# Reshaping a minibinder against a cytochrome c domain

The surface this binder covers is a patchwork of loops and short stretches of helix on a cytochrome c domain-containing protein from Pseudomonadota. It offers prolines, aromatic rings and aliphatic side chains, along with exposed backbone and a few charges.

Target sequence: MKRSIISAALMIVSVSCFAADNNQDLGKQVYKKWCAPCHAPGDLYPGTLALRAKYKGALPDALEQRTDLNPEMVRYFVRNGVTIMPFFRKTEISDAELNAVADFLTKQPTKQ

The 69-residue starting minibinder: EPSEEDLREMRRAFYEEARRRLSPEAYERYRRVLDNVLDEMGPPLYRRFERNPRRYIEEFIDLFEALDQ

Predicted structure:
């Protein structure tokens, strides 16, 4: 189990001082801003509906519930788009932000 | 810089095409998806569709037709 530790011992014992924790926070922010408006769970989200139409229940409709994603898939679709999913330029989602959200979507939940 | 009028016009085109191609029942079902995308999301996401609005309008309506089956 990976643990986050604050170098300042008096803040939070359970917090890792690892750079990966900062990257996960950035990835979560990028996901909430750019991905969740279309990929959140529910029937109002067009990315979720598009994946529902594509997989017909074989995989979860909501992107955050998928366990089969890899970072290369995420980078590819964000930079190229597909059907209703637009592409995003580096001036909209930087490479650092894209790598962060790709890691966020393909990593274990932070509580583990 | 797109004006609020430009964004309203693109939004109108999404709904006009949906009404034209979907049955009344499908329109009522899927206009709520359009409401969410076009009304609740901010201009940053709108600008992605503005680059080629006709293409995205077609893709959205195609999706709704596929789901309606």
């Amino acid at each position: 189990m990976k643990r986050s530790i604050i170098s300042a011992a008096l803040m939070i014992v359970s917090v890792s001082c690892f750079a990966a924790d900062n990257n996960q926070d950035l990835g979560k922010q990028v996901y909430k801003k750019w991905c969740a408006p279309c990929h959140a769970p529910g029937d109002l989200y067009p990315g979720t509906l598009a994946l529902r139409a594509k997989y017909k229940g074989a995989l979860p409709d909501a992107l955050e519930q998928r366990t089969d994603l890899n970072p290369e898939m995420v980078r590819y679709f964000v930079r190229n788009g597909v059907t209703i999913m637009p592409f995003f330029r580096k001036t909209e989602i930087s490479d650092a932000e894209l790598n962060a959200v790709a890691d966020f979507l393909t990593k274990q939940p932070t509580k583990q | 810089e797109p004006s609020e009028e430009d964004l309203r016009e693109m939004r109108r085109a999404f709904y006009e095409e949906a009404r034209r191609r979907l049955s009344p029942e499908a329109y009522e079902r899927y206009r709520r998806v359009l409401d969410n995308v076009l009304d609740e999301m901010g201009p940053p996401l709108y600008r992605r569709f503005e680059r080629n609005p006709r293409r995205y309008i077609e893709e959205f309506i195609d999706l709704f037709e596929a789901l309606d089956q």

All structures and binding effects here are computed, and none has been checked by experiment. Each step modifies the parent sequence, meaning the best design so far. Residues belong to the binder unless marked as the target's.

## Step 1: R48Q+E59R+L63A

Q: Assume R48Q+E59R+L63A is introduced. Is binding predicted to drop?

A: Yes, it is predicted to drop sharply. In helix 2, Q48 gives up arginine's salt bridge to target E92 and hydrogen-bonds to the backbone of target M85. In helix 3, R59 only grazes target T83 and I84, and A63 loses most of leucine's packing against target L49 and A50. The binder also shifts, and no single change can be blamed.

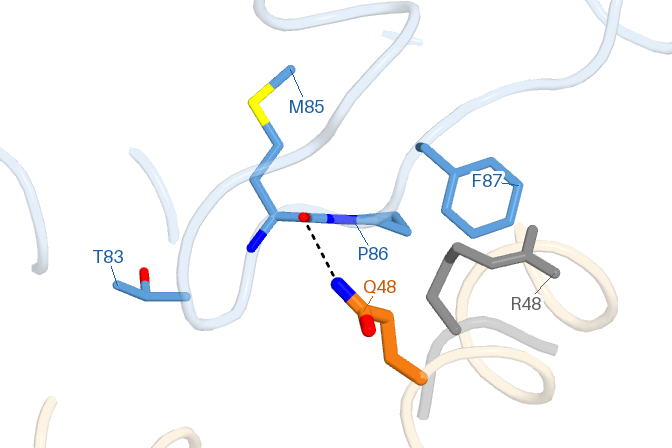
R48Q near target T83, M85, P86 and F87, with the old binder overlaid on the new pose (old side chain gray, new orange, target blue). Only one of the repeated predictions is pictured each time, with dashes for its possible hydrogen bonds; the text counts only contacts that most of the models share.

## Step 2: R31K+F49L

Q: Can R31K+F49L out-bind the parent sequence?

A: Yes, it is predicted to. Position 31 in helix 2 has no lasting target contact either way, and L49 loses phenylalanine's contact with target P86. Elsewhere, M41 takes over from L45 against target W34, and F64 reaches target L49, so the benefit may be indirect. Both changes carry forward.

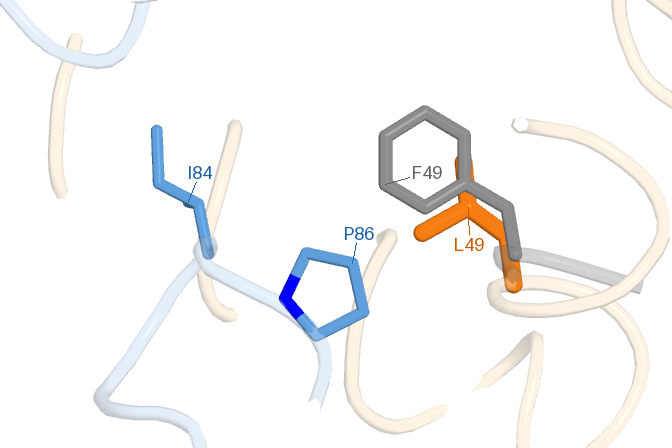
F49L with target I84 and P86.

## Step 3: N36H

Q: Would N36H bind better or worse than the parent sequence?

A: Worse, by prediction. N36 in helix 2 rests against target L44 and hydrogen-bonds to its backbone. Histidine touches target L44 and Y45 but lacks that bond, which the extra packing may not repay.

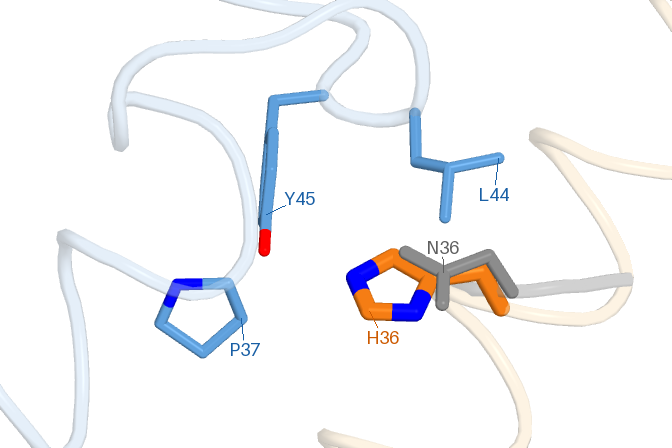
N36H with target P37, L44 and Y45.

## Step 4: F60W

Q: How does F60W change affinity?

A: It raises predicted affinity. Both rings sit in helix 3 against target P46 and I84, and the larger indole plausibly covers this nonpolar patch more fully. E1 also gains a salt bridge to target R89 and M41 reaches target F88, while N36 loses its hold on target L44. W60 joins the parent sequence.

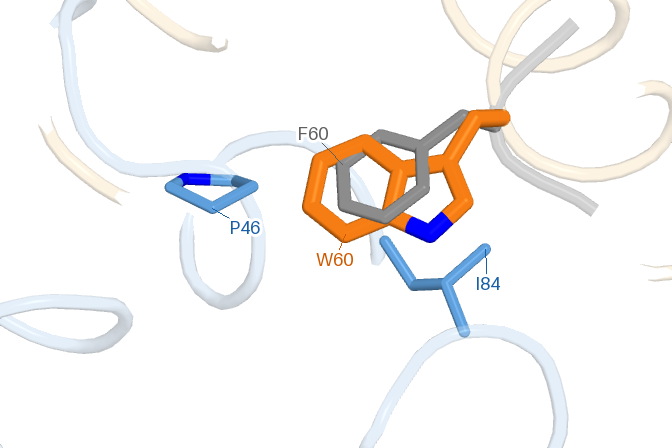
F60W with target P46 and I84.

## Step 5: L45P+Y56K

Q: Suppose L45P+Y56K is introduced. Is binding expected to drop?

A: Yes, a large drop is expected. Y56 in helix 3 lies against target I84 and bonds to its backbone, whereas lysine bonds to the backbone of target T83 without that packing. P45 keeps leucine's contact with target P86 and adds target F88, but proline may strain helix 2. Either change could be responsible.

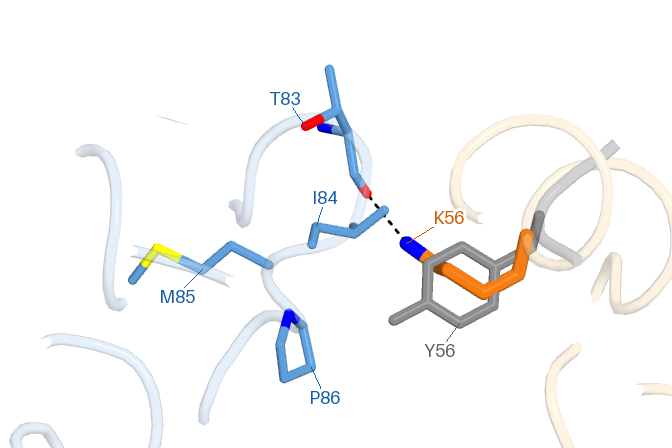
Y56K with target T83, I84, M85 and P86.

## Step 6: N36H

Q: Can N36H out-bind the parent sequence now that W60 is present?

A: No, it is predicted to fall short. Here N36 only brushes target P37, L44 and Y45, while histidine settles against target L44. Losses elsewhere may outweigh this, including E1's salt bridge to target R89 and M41's contact with target F88.

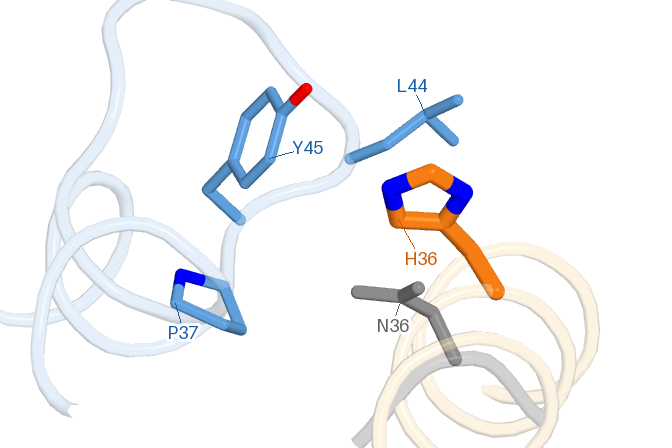
N36H beside target P37, L44 and Y45.

## Step 7: Y56I

Q: Would Y56I bind better or worse than the parent sequence?

A: Far worse, in the prediction. Isoleucine scarcely reaches target T83 and loses both the packing and the backbone hydrogen bond at target I84. This suggests that tyrosine's long, polar-tipped ring suits this target loop.

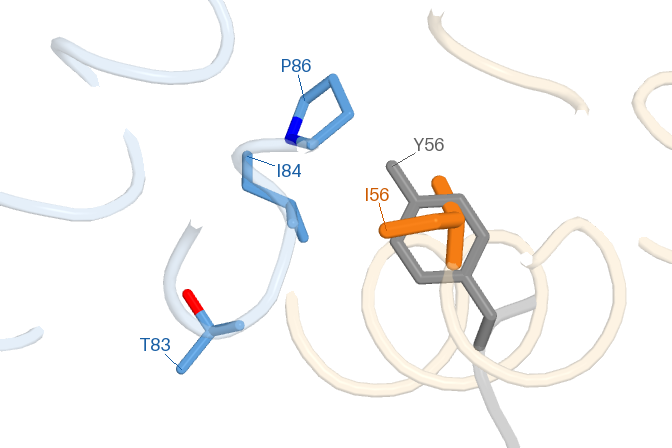
Y56I with target T83, I84 and P86.

## Step 8: N36M+M41T+W60L

Q: How does N36M+M41T+W60L affect affinity?

A: It greatly lowers predicted affinity. In the parent sequence, M41 in helix 2 meets target W34, P37 and F88, W60 covers target P46 and I84, and N36 makes only glancing contact. Shrinking two packing residues could be costly, but the variant cannot be placed reliably, so its contacts are unknown.

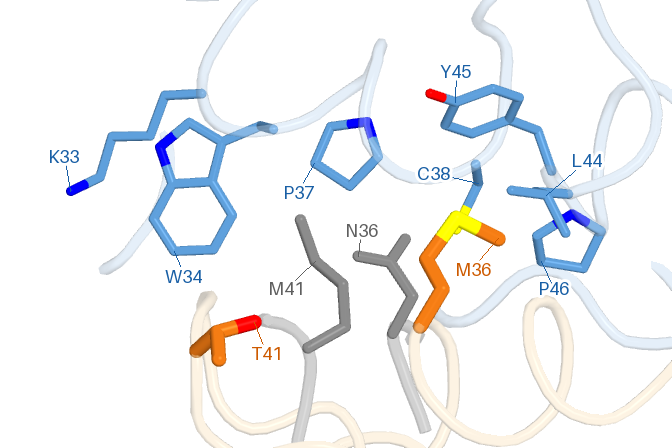
M41T and N36M overlaid on the earlier design's pose, near target W34, P37, L44 and Y45.

## Step 9: M41Y+R48I

Q: Assume M41Y+R48I is introduced. Is binding predicted to weaken?

A: Yes, it is predicted to weaken. Y41 retains target W34 and P37 and bonds to the backbone of target K33, but leaves target F88. I48 trades arginine's backbone bond at target T83 for wider packing that includes target W34 and F88. E1's salt bridge also goes, so the added packing may not cover the polar losses.

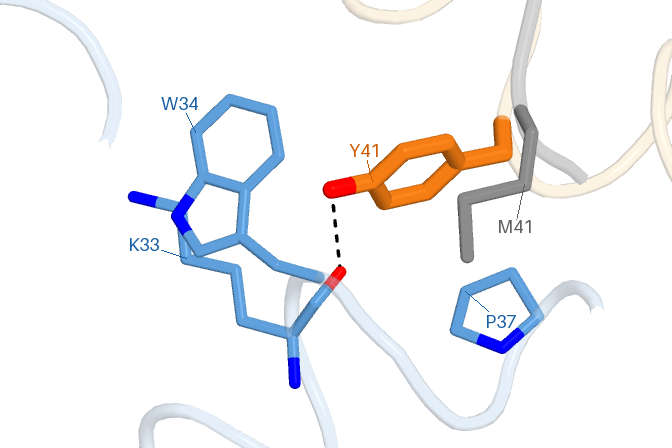
M41Y near target K33, W34 and P37, with the old binder overlaid on the new pose.

## Step 10: N36M

Q: Can N36M alone out-bind the parent sequence?

A: No, its modelled binding falls far short. Like asparagine, methionine only skims the target around P37 and L44. E1 loses target R89 and E40 loses target P37, but other contacts form, leaving the size of the drop unexplained.

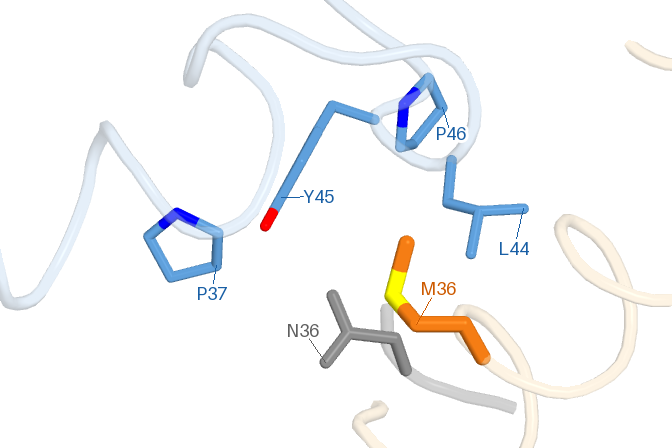
N36M with target P37, L44, Y45 and P46.

## Step 11: L45Y+R47Y

Q: Would L45Y+R47Y bind better or worse than the parent sequence?

A: Much worse, as computed. In helix 2, Y45 loosens leucine's contact with target P86. Y47 lies against target F87 and R89 and removes a like-charge pairing with the latter, but replaces the salt bridge to target E92 with a hydrogen bond. Either loss could matter.

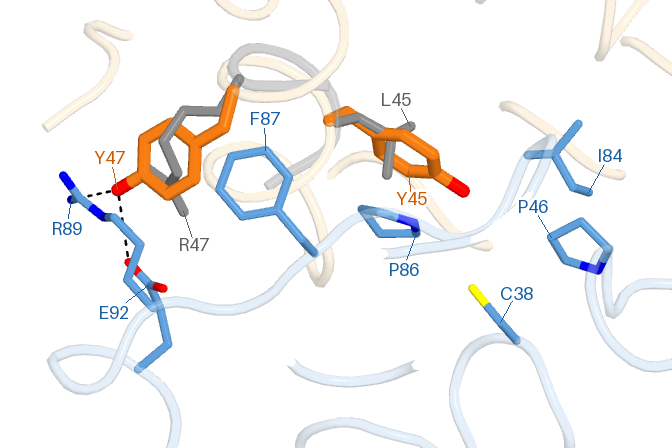
R47Y and L45Y with target I84, P86, F87, R89 and E92.

## Step 12: L63V

Q: What does L63V do to affinity?

A: Predicted affinity falls steeply. Valine keeps leucine's contact with target A50 and adds target I84, so the contacts do not explain the result. One possibility is that beta-branched valine suits helix 3 less well.

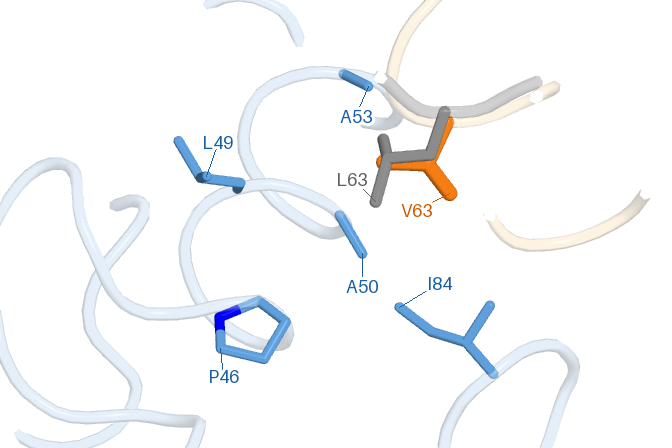
L63V with target L49, A50, A53 and I84.

## Step 13: M41R

Q: Suppose M41R is introduced. Is binding expected to drop?

A: Yes, a drop is expected. Methionine nestles against target W34, P37 and F88, whereas arginine merely grazes target P37 and the binder shifts. A charged tip probably fits this nonpolar patch poorly.

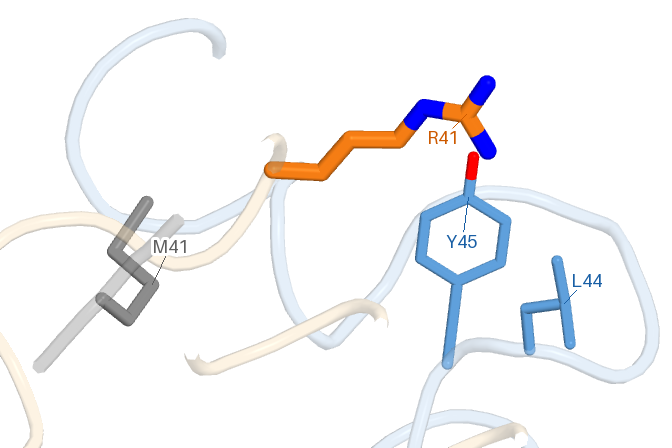
M41R with target L44 and Y45, the old binder overlaid on the new pose.

## Step 14: E1D

Q: Can E1D out-bind the parent sequence?

A: No, the prediction is a tie. Either acid at the binder's N-terminal loop forms a salt bridge with target R89, so side-chain length seems unimportant here. The parent sequence keeps E1.

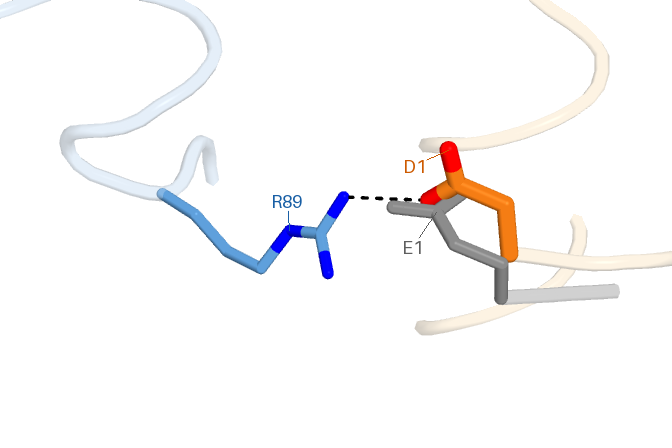
E1D with target R89.

## Step 15: E28R+N36H+P44Q

Q: Would E28R+N36H+P44Q bind better or worse than the parent sequence?

A: Better, by prediction. All three sit in helix 2. Q44 preserves proline's packing against target P86 and F88 and adds a hydrogen bond to target E92. H36 meets target L44 and Y45 and, unlike in its earlier appearances, bonds to the backbone of target P37. Position 28 makes no lasting target contact before or after. The new bonds may help, but the credit belongs to the trio, which carries forward.

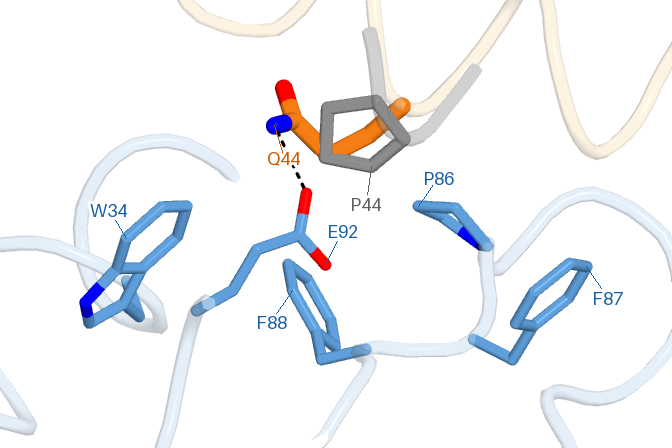
P44Q with target W34, P86, F87, F88 and E92.

## Step 16: W60L+L63V

Q: How does W60L+L63V change affinity?

A: It sharply lowers predicted affinity. L60 holds target I84 but loses target P46, while V63 touches target L49 as well as A50. The smaller residue at 60 may leave a gap, though L63V was already costly alone.

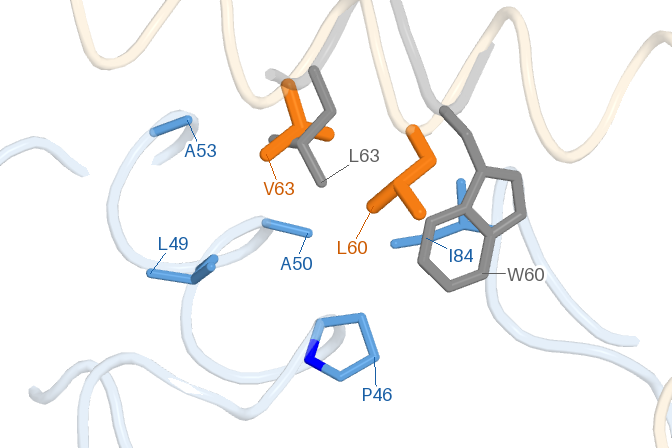
L63V and W60L with target P46, L49, A50, A53 and I84.

## What this target wants

The best design comes from step 15. It carries E28R+R31K+N36H+P44Q+F49L+F60W and is predicted to bind far better than the start, with a confidently modelled interface.

Final sequence: EPSEEDLREMRRAFYEEARRRLSPEAYRRYKRVLDHVLDEMGPQLYRRLERNPRRYIEEWIDLFEALDQ

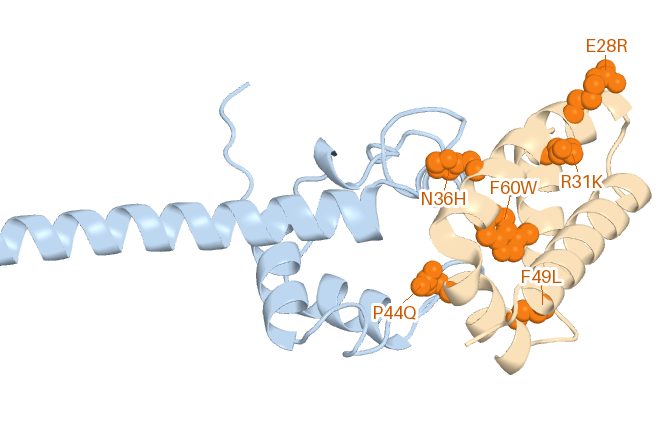
The final complex, with the target pale blue, the binder pale orange and side chains that differ from the start as orange spheres.

The predictions favor broad nonpolar packing: tryptophan at 60 over target P46 and I84, methionine at 41 against target W34, P37 and F88, and leucine at 63 beside target A50. V33, V37 and L67 extend this surface but are never varied.

Around it, they favor side chains that both pack and make polar bonds. Tyrosine at 56, bonded to the backbone of target I84, is the clearest case. R48 also reaches target backbone, while Q44 and R47 engage target E92, though these three are tested only in combinations. Either acid at position 1 serves target R89.

The predictions argue against arginine at 41, isoleucine at 56, valine at 63 and methionine at 36. Histidine at 36 depends on context: it is disfavored alone, and favored here only alongside E28R+P44Q.